Client: What surface of the target does the binder cover?

Consultant: Two helices, a loop and the edge of a strand on a DUF4911 domain-containing protein from Eubacteriales. The patch mixes hydrophobic and charged side chains. All structures and binding effects here are computed, not measured.

Client: The target sequence is: METGDKLMNFSEPQGVQLSDLDLIIKARIDRSQIQLLCKLVEGLGHLGVVTTTNKALGEVMIQTTRHCWPELEGVVKEMPLEIEFV

The starting antibody Fv, numbered sequentially along each chain, is: VH: EVQLVESGGGLVQPGGSLRLSCAASGFTSSTYSMHWVRQAPGKGLEWVAATWNIIDLTTYADSVKGRFTISADTSKNTAYLQMNSLRAEDTAVYYCARSDGTKSSGMQYWGQGTLVTVSS VL: DIQMTQSPSSLSASVGDRVTITCRASQSINDRLAWYQQKPGKAPKLLIYSASNLQSGVPSRFSGSRSGTDFTLTISSLQPEDFATYYCQQGYKPYTFGQGTKVEIK

Predicted structure:
């Protein structure tokens, strides 16, 4: 029994390398908090990558996997971030 | 076997200082938040302060800003609340509380509380 | 600061009654709301997180719902152990609690 396709779309399916991140989550966050979000995701190390798509509007893109997103979403929702997922 | 135990409460005069401790045990998550919540006798809950460890952030209720400081010693699994310039309205049972670092936006774990009385 | 206005402040009910408690946020908080139960002399107990998710070990007679900035805790059939004070708490900004609702025996 495989415990599922953990974070390992990268170990097993080697689909597109950057697009091994098979889920894109769009979000809007208070622009003053973009750096906190980046610090959070960097501190987790492996759950996703944050890209700012419109700094003035607080628009960001979180590239992750379907396997990682439930954990990443949970951690983000624990933080005092004014963030909305689109 | 998850446990939070507060200590350091007591009687103190207005203008005095007190440090509360919250010892944590049985936790396995490395991502968490630690909160102090107080309840004056016969009154509701009031959130006081928190630290979010992974983003190294501390936040305070306006009623305590500049007087209280939250901190932690991860080697001892202990959080602290340093309370300075205490006032009668700070009299309360002080709880520490912790999220488990998952998809909860609430505080899953609570200590038993420690009483702080500020009185002449 | 986000204010959480909870109502009613108290209510009397009988075992078996359906009880509804509401909490209104002063601004959008998305689904970042928790409900707690507190009995005298005890620490609060988490019942509902993220507006509608039942915390592990909490009986299914408890449920939460959201309509915009209005949040509701429902106890479908009140039991003797449910007589307590209930609090909502927003988790969108540094946290704030509602004023509490005391549920008493009629």
């Amino acid at each position: 029994m495989e415990t599922g396709d953990k974070l390992m779309n990268f170990s097993e399916p080697q689909g597109v390398q950057l697009s091994d991140l098979d889920l894109i989550i769009k979000a809007r966050i208070d622009r003053s908090q973009i750096q906190l979000l980046c610090k959070l995701v960097e501190g987790l190390g492996h759950l996703g990558v944050v890209t700012t798509t419109n700094k003035a509007l607080g628009e960001v893109m979180i590239q992750t996997t379907r396997h990682c997103w439930p954990e990443l979403e949970g951690v983000v929702k624990e933080m005092p971030l004014e963030i909305e997922f689109v | 076997e998850v446990q939070l135990v507060e200590s350091g409460g007591g009687l103190v005069q207005p203008g005095g200082s007190l440090r509360l401790s919250c010892a944590a045990s049985g936790f396995t998550s490395s991502t968490y938040s630690m909160h102090w919540v107080r309840q004056a006798p016969g009154k509701g809950l009031e959130w006081v302060a928190a630290t979010w460890n992974i983003i190294d952030l501390t936040t305070y209720a306006d009623s305590v800003k500049g007087r209280f400081t939250i901190s932690a010693d991860t080697s001892k699994n202990t959080a602290y609340l340093q309370m300075n310039s205490l006032r009668a309205e700070d009299t309360a049972v002080y709880y520490c509380a912790r999220s488990d670092g998952t998809k909860s936006s609430g505080m899953q774990y609570w200590g038993q509380g420690t009483l702080v009385t500020v009185s002449s | 600061d986000i204010q959480m206005t909870q109502s009613p402040s108290s209510l009397s009910a009988s075992v078996g009654d359906r009880v509804t408690i509401t909490c209104r946020a002063s601004q959008s908080i998305n689904d970042r709301l928790a409900w707690y139960q507190q009995k005298p002399g005890k620490a609060p107990k988490l019942l509902i997180y993220s507006a509608s998710n039942l915390q592990s070990g909490v009986p299914s007679r408890f449920s939460g719902s959201r309509s915009g900035t209005d949040f509701t805790l429902t106890i479908s059939s009140l039991q003797p152990e449910d007589f307590a004070t209930y609090y909502c708490q927003q988790g969108y900004k540094p946290y704030t609690f509602g004023q509490g609702t005391k549920v008493e025996i009629k």

How do they meet?

Consultant: Heavy CDR-H2 lies against the target's L40, M79 and P80, while CDR-H3 reaches E78. Light D31 forms a salt bridge with target K77, light R32 hydrogen-bonds to the backbone of K77, M79 and L81, and CDR-L3 meets E82.

Client: If we make heavy T31D, heavy G106P and light P94F, do we lose affinity?

Consultant: Yes, predicted affinity falls. The original residues only graze the target: heavy T31 at L44, V75 and M79, heavy G106 at E78, light P94 at P80. Aspartate may suit that greasy neighborhood poorly, but the variant has no reliable pose and no mutation can be singled out.

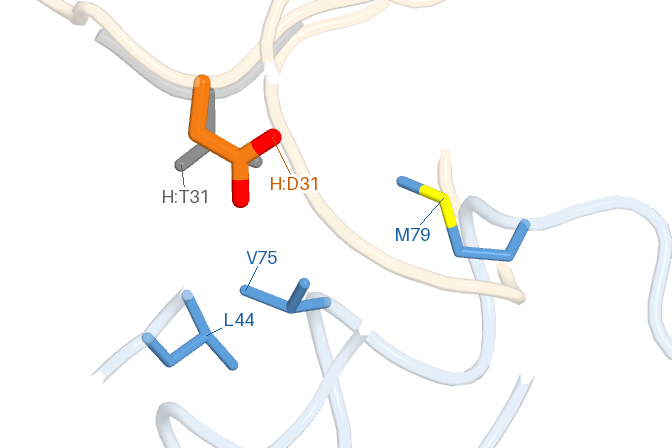
Heavy T31D overlaid on the earlier pose near target L44, V75 and M79, with the old side chain gray, the new one orange and target residues blue. Here and below, any dashes link polar atoms that lie close in one sampled model; the text counts only contacts that most of the models share.

Client: If we swap in heavy K103E, does the binder hold on any differently?

Consultant: Yes, it is predicted to lose hold. This CDR-H3 lysine merely brushes target G74 and E78. Reversing its charge could repel E78, though the variant's placement is too uncertain to confirm that.

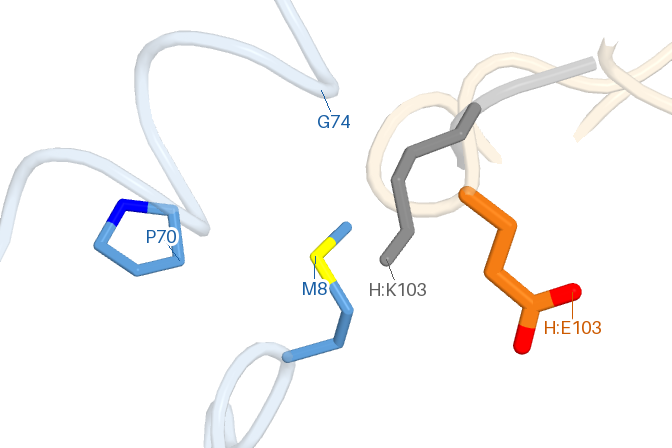
Heavy K103E with target M8, P70 and G74.

Client: Should I expect light G91N with light Y95F to boost binding?

Consultant: Yes, a boost is predicted, and this becomes the incumbent. In CDR-L3, G91 hardly reaches target M79, whereas asparagine hydrogen-bonds to the K77 backbone. F95, like the tyrosine, stays peripheral. The pose also shifts: heavy S33 gains hydrogen bonds to E78 and heavy S105 meets K77, while heavy I54 leaves G43 and M79. The added polar contacts plausibly help, but the mutations share the credit.

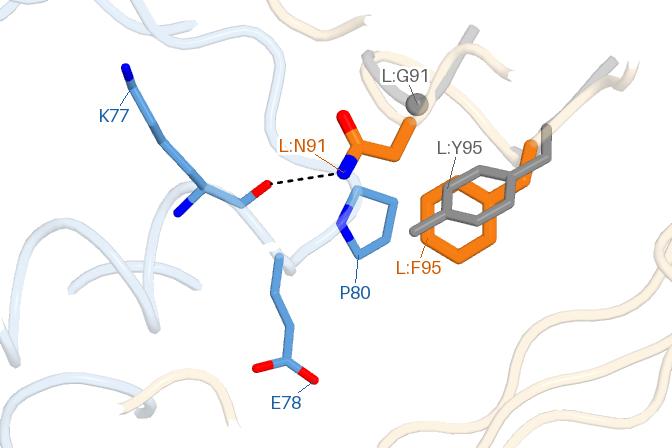
Light G91N and Y95F with target K77, E78 and P80.

Client: Pick the word for binding with heavy I55S and light S50Y: stronger or weaker?

Consultant: Much weaker, by prediction, with no dependable pose. Heavy I55 rests on target L36 and M79, a hydrophobic surface that small, polar serine would cover poorly. Light S50 only skims K77, and tyrosine might crowd it. Either could be responsible.

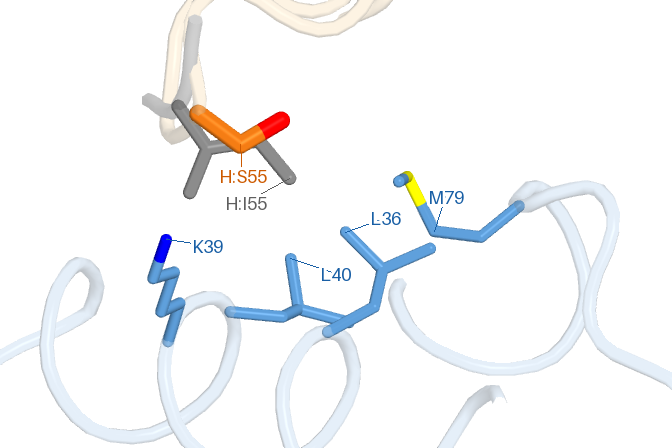
Heavy I55S overlaid on the earlier pose near target L36, K39, L40 and M79.

Client: Do heavy T31W, heavy W52H and light F95H cost us affinity?

Consultant: No, predicted affinity is kept, and the incumbent stays. Heavy 31 trades target V75 for L44. Heavy W52 spans E78, M79 and P80, but histidine keeps only M79, and light H95 just grazes E78. Meanwhile heavy I55 gains K39 and light K93 forms a salt bridge with E82, so gains may offset losses.

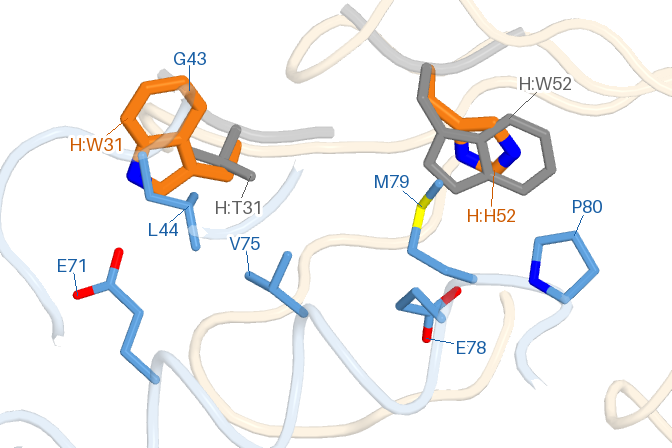
Heavy W52H and T31W with target L44, V75, E78, M79 and P80.

Client: Does light Y92P change the binder's hold?

Consultant: Yes, the modelled hold weakens, and the pose becomes uncertain. The tyrosine lies against target E82. Proline removes that broad ring and constrains the CDR-L3 backbone, which might also disturb neighboring light N91.

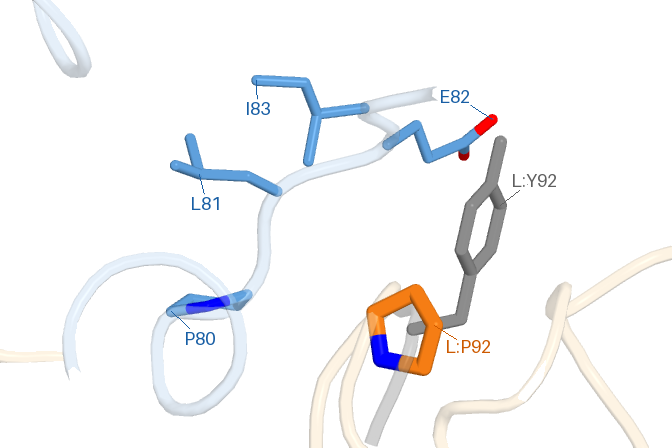
Light Y92P with target P80, L81, E82 and I83.

Client: Should heavy S33T, heavy L57H and light F95D improve binding?

Consultant: No, expect a decline. Heavy S33 hydrogen-bonds to target E78, heavy L57 sits against P80, and light F95 lightly touches both. Threonine adds bulk, histidine adds polarity, and aspartate brings negative charge near E78. Without a trustworthy pose, these remain suspects.

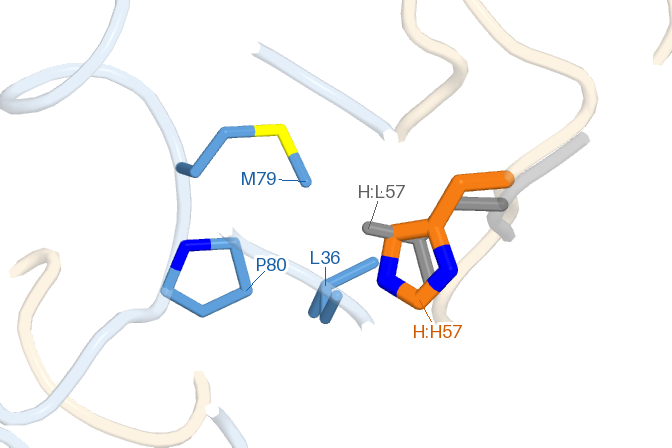
Heavy L57H with target L36, M79 and P80.

Client: Heavy G101K, heavy T102V and light D31F: stronger or weaker?

Consultant: Far weaker in the prediction, with no settled pose. In the incumbent, heavy G101's backbone hydrogen-bonds to target E78 and heavy T102 touches E71. Light D31 pairs with K77, a salt bridge phenylalanine cannot make. That loss is a plausible cause, though the CDR-H3 mutations may contribute.

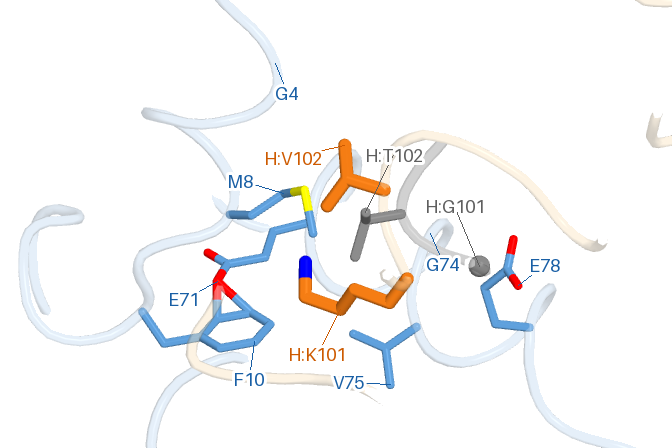
Heavy G101K and T102V with target E71, G74, V75 and E78.

Client: If we make heavy I54L, light R32M and light P94W, do we lose affinity?

Consultant: Yes, computed affinity drops sharply, and no convincing pose emerges. Heavy I54 contacts target L40 and L44, and leucine keeps its hydrophobic character, while tryptophan adds considerable bulk near P80. I most suspect light R32M: arginine donates hydrogen bonds to the backbone of K77, M79 and L81, and methionine's side chain can donate none.

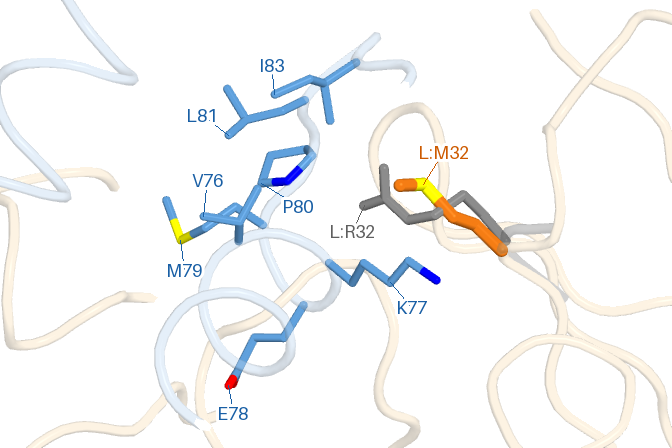
Light R32M overlaid on the earlier pose near target K77, M79 and L81.

Client: Does the light N30D variant hold on any differently?

Consultant: Not really; the prediction is about the same, so the incumbent stands. This CDR-L1 asparagine hydrogen-bonds to the target's I83 backbone, whereas aspartate only grazes F85. Heavy I54 regains G43, and heavy S33 loses its backbone bond to E78. The I83 bond appears dispensable.

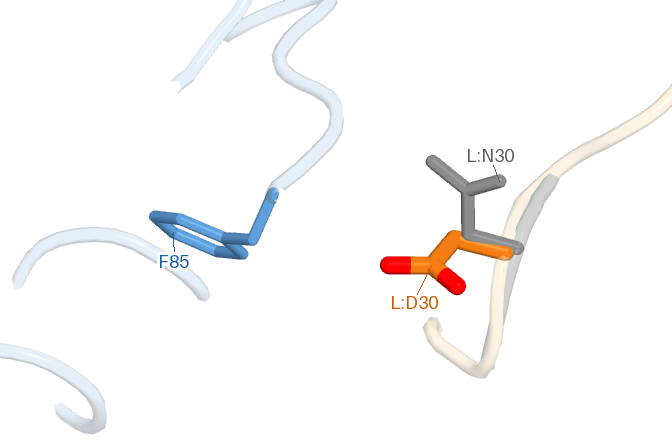
Light N30D near target F85, with the old binder overlaid on the new pose.

Client: Should I expect a boost from heavy T31W, G101Y and S105D?

Consultant: No, expect a steep decline, with an unresolved pose. These positions contact target V75, E78 and K77, respectively. T31W has already appeared in a neutral trial, which shifts suspicion toward the bulky tyrosine or the added charge in CDR-H3.

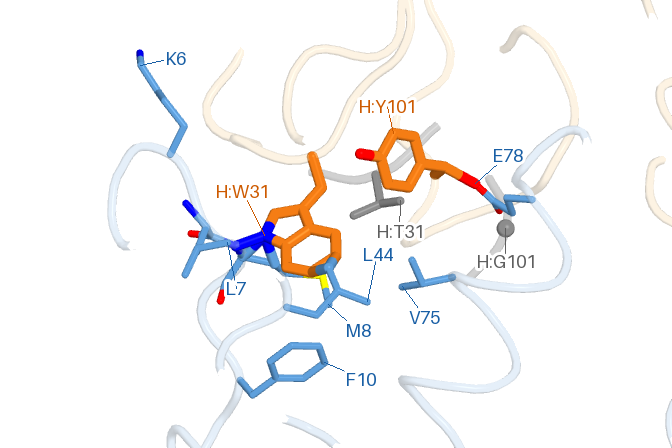
Heavy T31W and G101Y with target L44, V75 and E78.

Client: Stronger or weaker with heavy T31K and light S50K?

Consultant: Predicted binding is much weaker. One lysine replaces a threonine resting on the target's hydrophobic V75, and the other arrives near positively charged K77. Both are plausible mismatches, but there is no reliable pose to check them against.

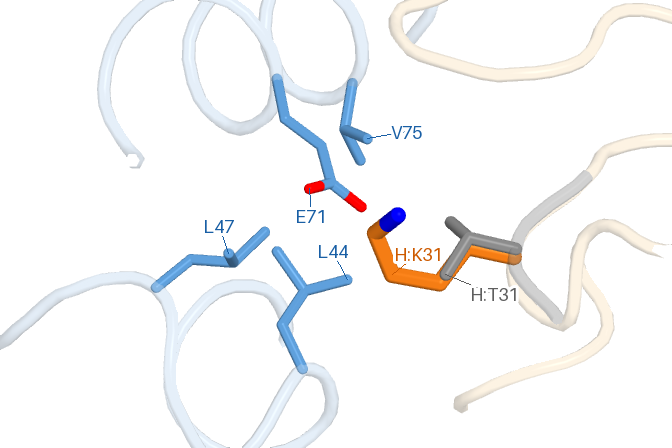
Heavy T31K overlaid on the earlier pose near target L44, L47, E71 and V75.

Client: Does heavy W52F lose us affinity?

Consultant: No, we gain predicted affinity, and a new incumbent. Phenylalanine keeps the tryptophan's contacts with target M79 and P80 but gives up E78. Heavy I54 picks up G43 and heavy I55 picks up K39, while heavy T102 leaves E71. A smaller ring that remains hydrophobic may let CDR-H2 settle better against the helix.

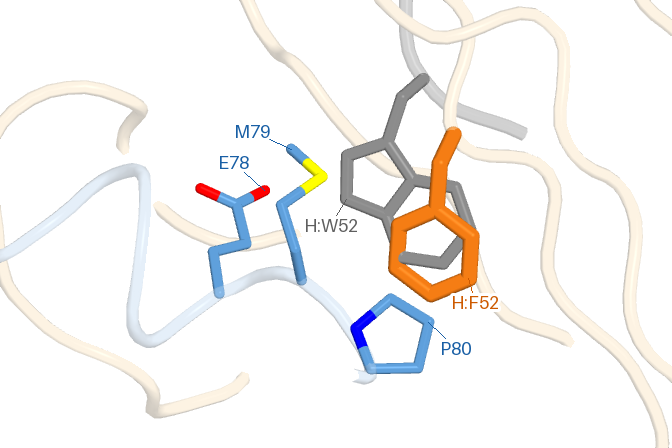
Heavy W52F with target E78, M79 and P80.

Client: If we swap in heavy I54Y, G101I and K103T, does the hold change?

Consultant: Yes, the predicted hold is far poorer. Y54 keeps target L40 and L44, drops G43, and adds V75, M79 and a hydrogen bond to E78. I101 covers G74, V75 and E78, where glycine has no steady contact, and T103 loses a faint touch on G74. However, heavy F52 and L57 both leave P80, and heavy S105 leaves K77. The new bulk may displace more useful contacts.

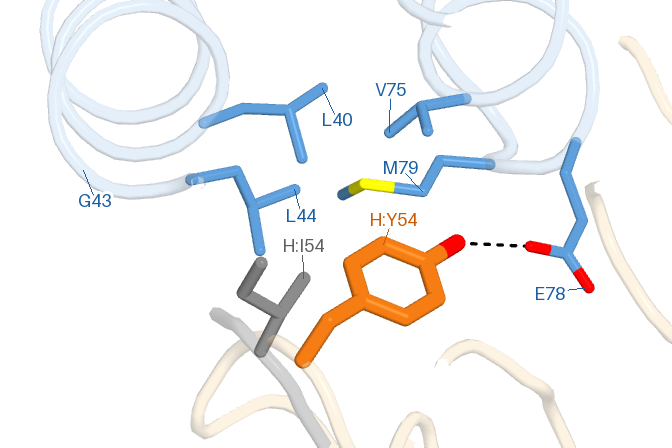
Heavy I54Y with target L40, G43, L44, V75, E78 and M79.

Client: Is heavy G101L likely to boost binding?

Consultant: No, expect a decline. Leucine adds packing against target V75 and E78, and other heavy residues gain contacts with L36, E71 and E78. Yet heavy S105 loses K77 and light P94 loses P80. The contacts alone don't explain the result; leucine may favor a less suitable loop shape.

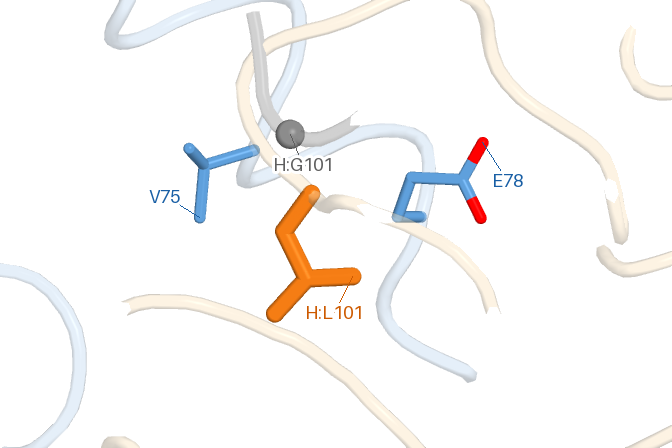
Heavy G101L with target V75 and E78.

Client: Heavy L57Y, light N30T and light Y92F: stronger or weaker?

Consultant: Stronger, as modelled, so all three enter the incumbent. Heavy 57 moves from target P80 to L36 and M79, a hydrophobic surface suited to an aromatic ring, and heavy F52 regains E78. Light T30 gives up the I83 hydrogen bond but keeps E84. Light F92 still lies on E82, suggesting the hydroxyl is unnecessary. No mutation earns the credit alone.

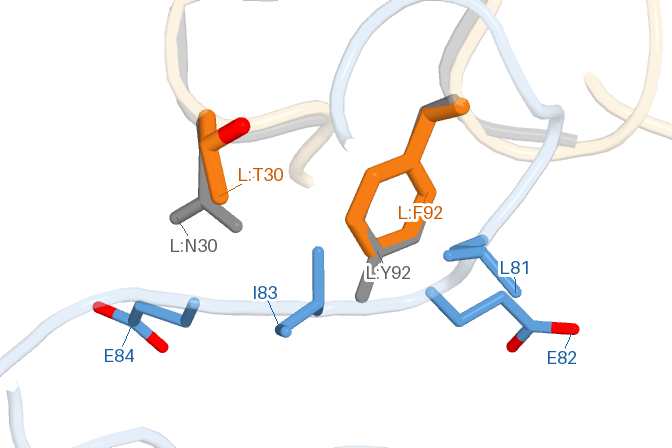
Light Y92F and N30T with target L81, E82, I83 and E84.

Client: If we make heavy I54F, S99G and G101P, do we lose affinity?

Consultant: No, predicted affinity rises, making this the incumbent. Heavy 54 moves from target G43 and L44 onto L40, V75, E78 and M79. G99 largely withdraws from E78, while P101 replaces a backbone hydrogen bond to E78 with packing on G74, V75 and E78. Light F92 gains I83, and heavy S105 loses K77. Y54 and I101 reach similar residues in their much poorer variant, so coverage alone isn't the explanation. Proline's compact rigidity, or the room left by G99, may matter.

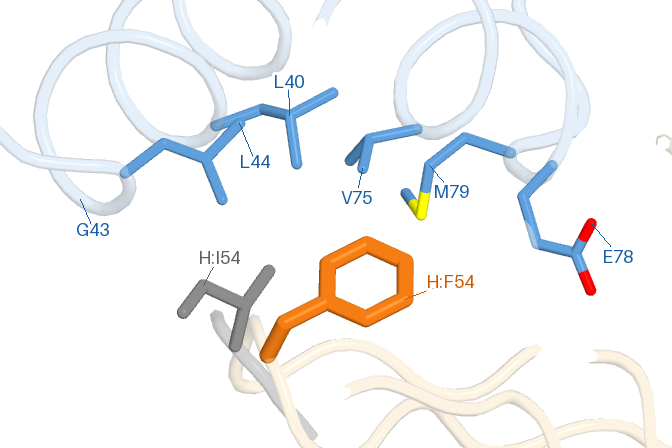
Heavy I54F with target L40, G43, L44, V75, E78 and M79.

Client: With heavy F52H, heavy S105Y and light T30V, does the binder hold on differently?

Consultant: Yes, it is predicted to lose hold. Heavy Y105 turns a marginal position into a hydrogen bond with target E73 and packing on E73, G74 and K77. Light V30 keeps E84. But heavy H52 again retains only M79, losing E78 and P80, which may outweigh the tyrosine's additions.

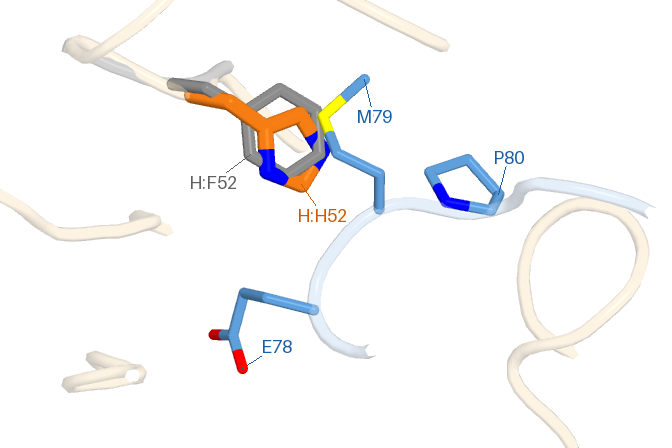
Heavy F52H with target E78, M79 and P80.

Client: Which design comes out best overall?

Consultant: The incumbent, with a confidently modelled interface and far better predicted binding than the start. It carries heavy W52F, I54F, L57Y, S99G and G101P, plus light N30T, G91N, Y92F and Y95F: VH: EVQLVESGGGLVQPGGSLRLSCAASGFTSSTYSMHWVRQAPGKGLEWVAATFNFIDYTTYADSVKGRFTISADTSKNTAYLQMNSLRAEDTAVYYCARGDPTKSSGMQYWGQGTLVTVSS VL: DIQMTQSPSSLSASVGDRVTITCRASQSITDRLAWYQQKPGKAPKLLIYSASNLQSGVPSRFSGSRSGTDFTLTISSLQPEDFATYYCQQNFKPFTFGQGTKVEIK

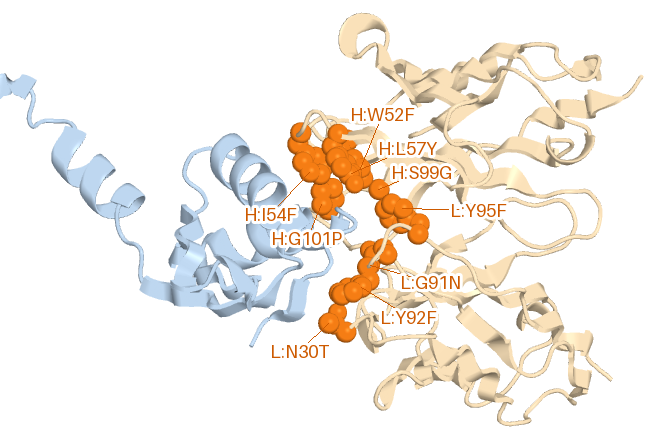
The final complex, with the target pale blue, the binder pale orange and side chains that differ from the start as orange spheres.

Client: So what does this target want from a binder?

Consultant: The predictions favor hydrophobic and aromatic side chains over target L36, L40, V75, M79 and P80, supplied by heavy F52, F54, I55 and Y57, with compact heavy P101 against the G74 to E78 stretch. Only phenylalanine at heavy 52 shows its benefit as a lone mutation.

They also favor matched polar partners: light D31 for the charge of K77, light R32 and N91 for the exposed backbone, and heavy S33 for E78. Light 92 suits an aromatic ring against E82, while light 30 is more forgiving.

They disfavor glutamate at heavy 103, leucine at heavy 101 and proline at light 92. On less direct evidence, avoid stripping light D31 or R32, making heavy 55 small and polar, or charging heavy 31. Extra contacts do not guarantee better predicted binding, particularly when existing ones around P80 are lost.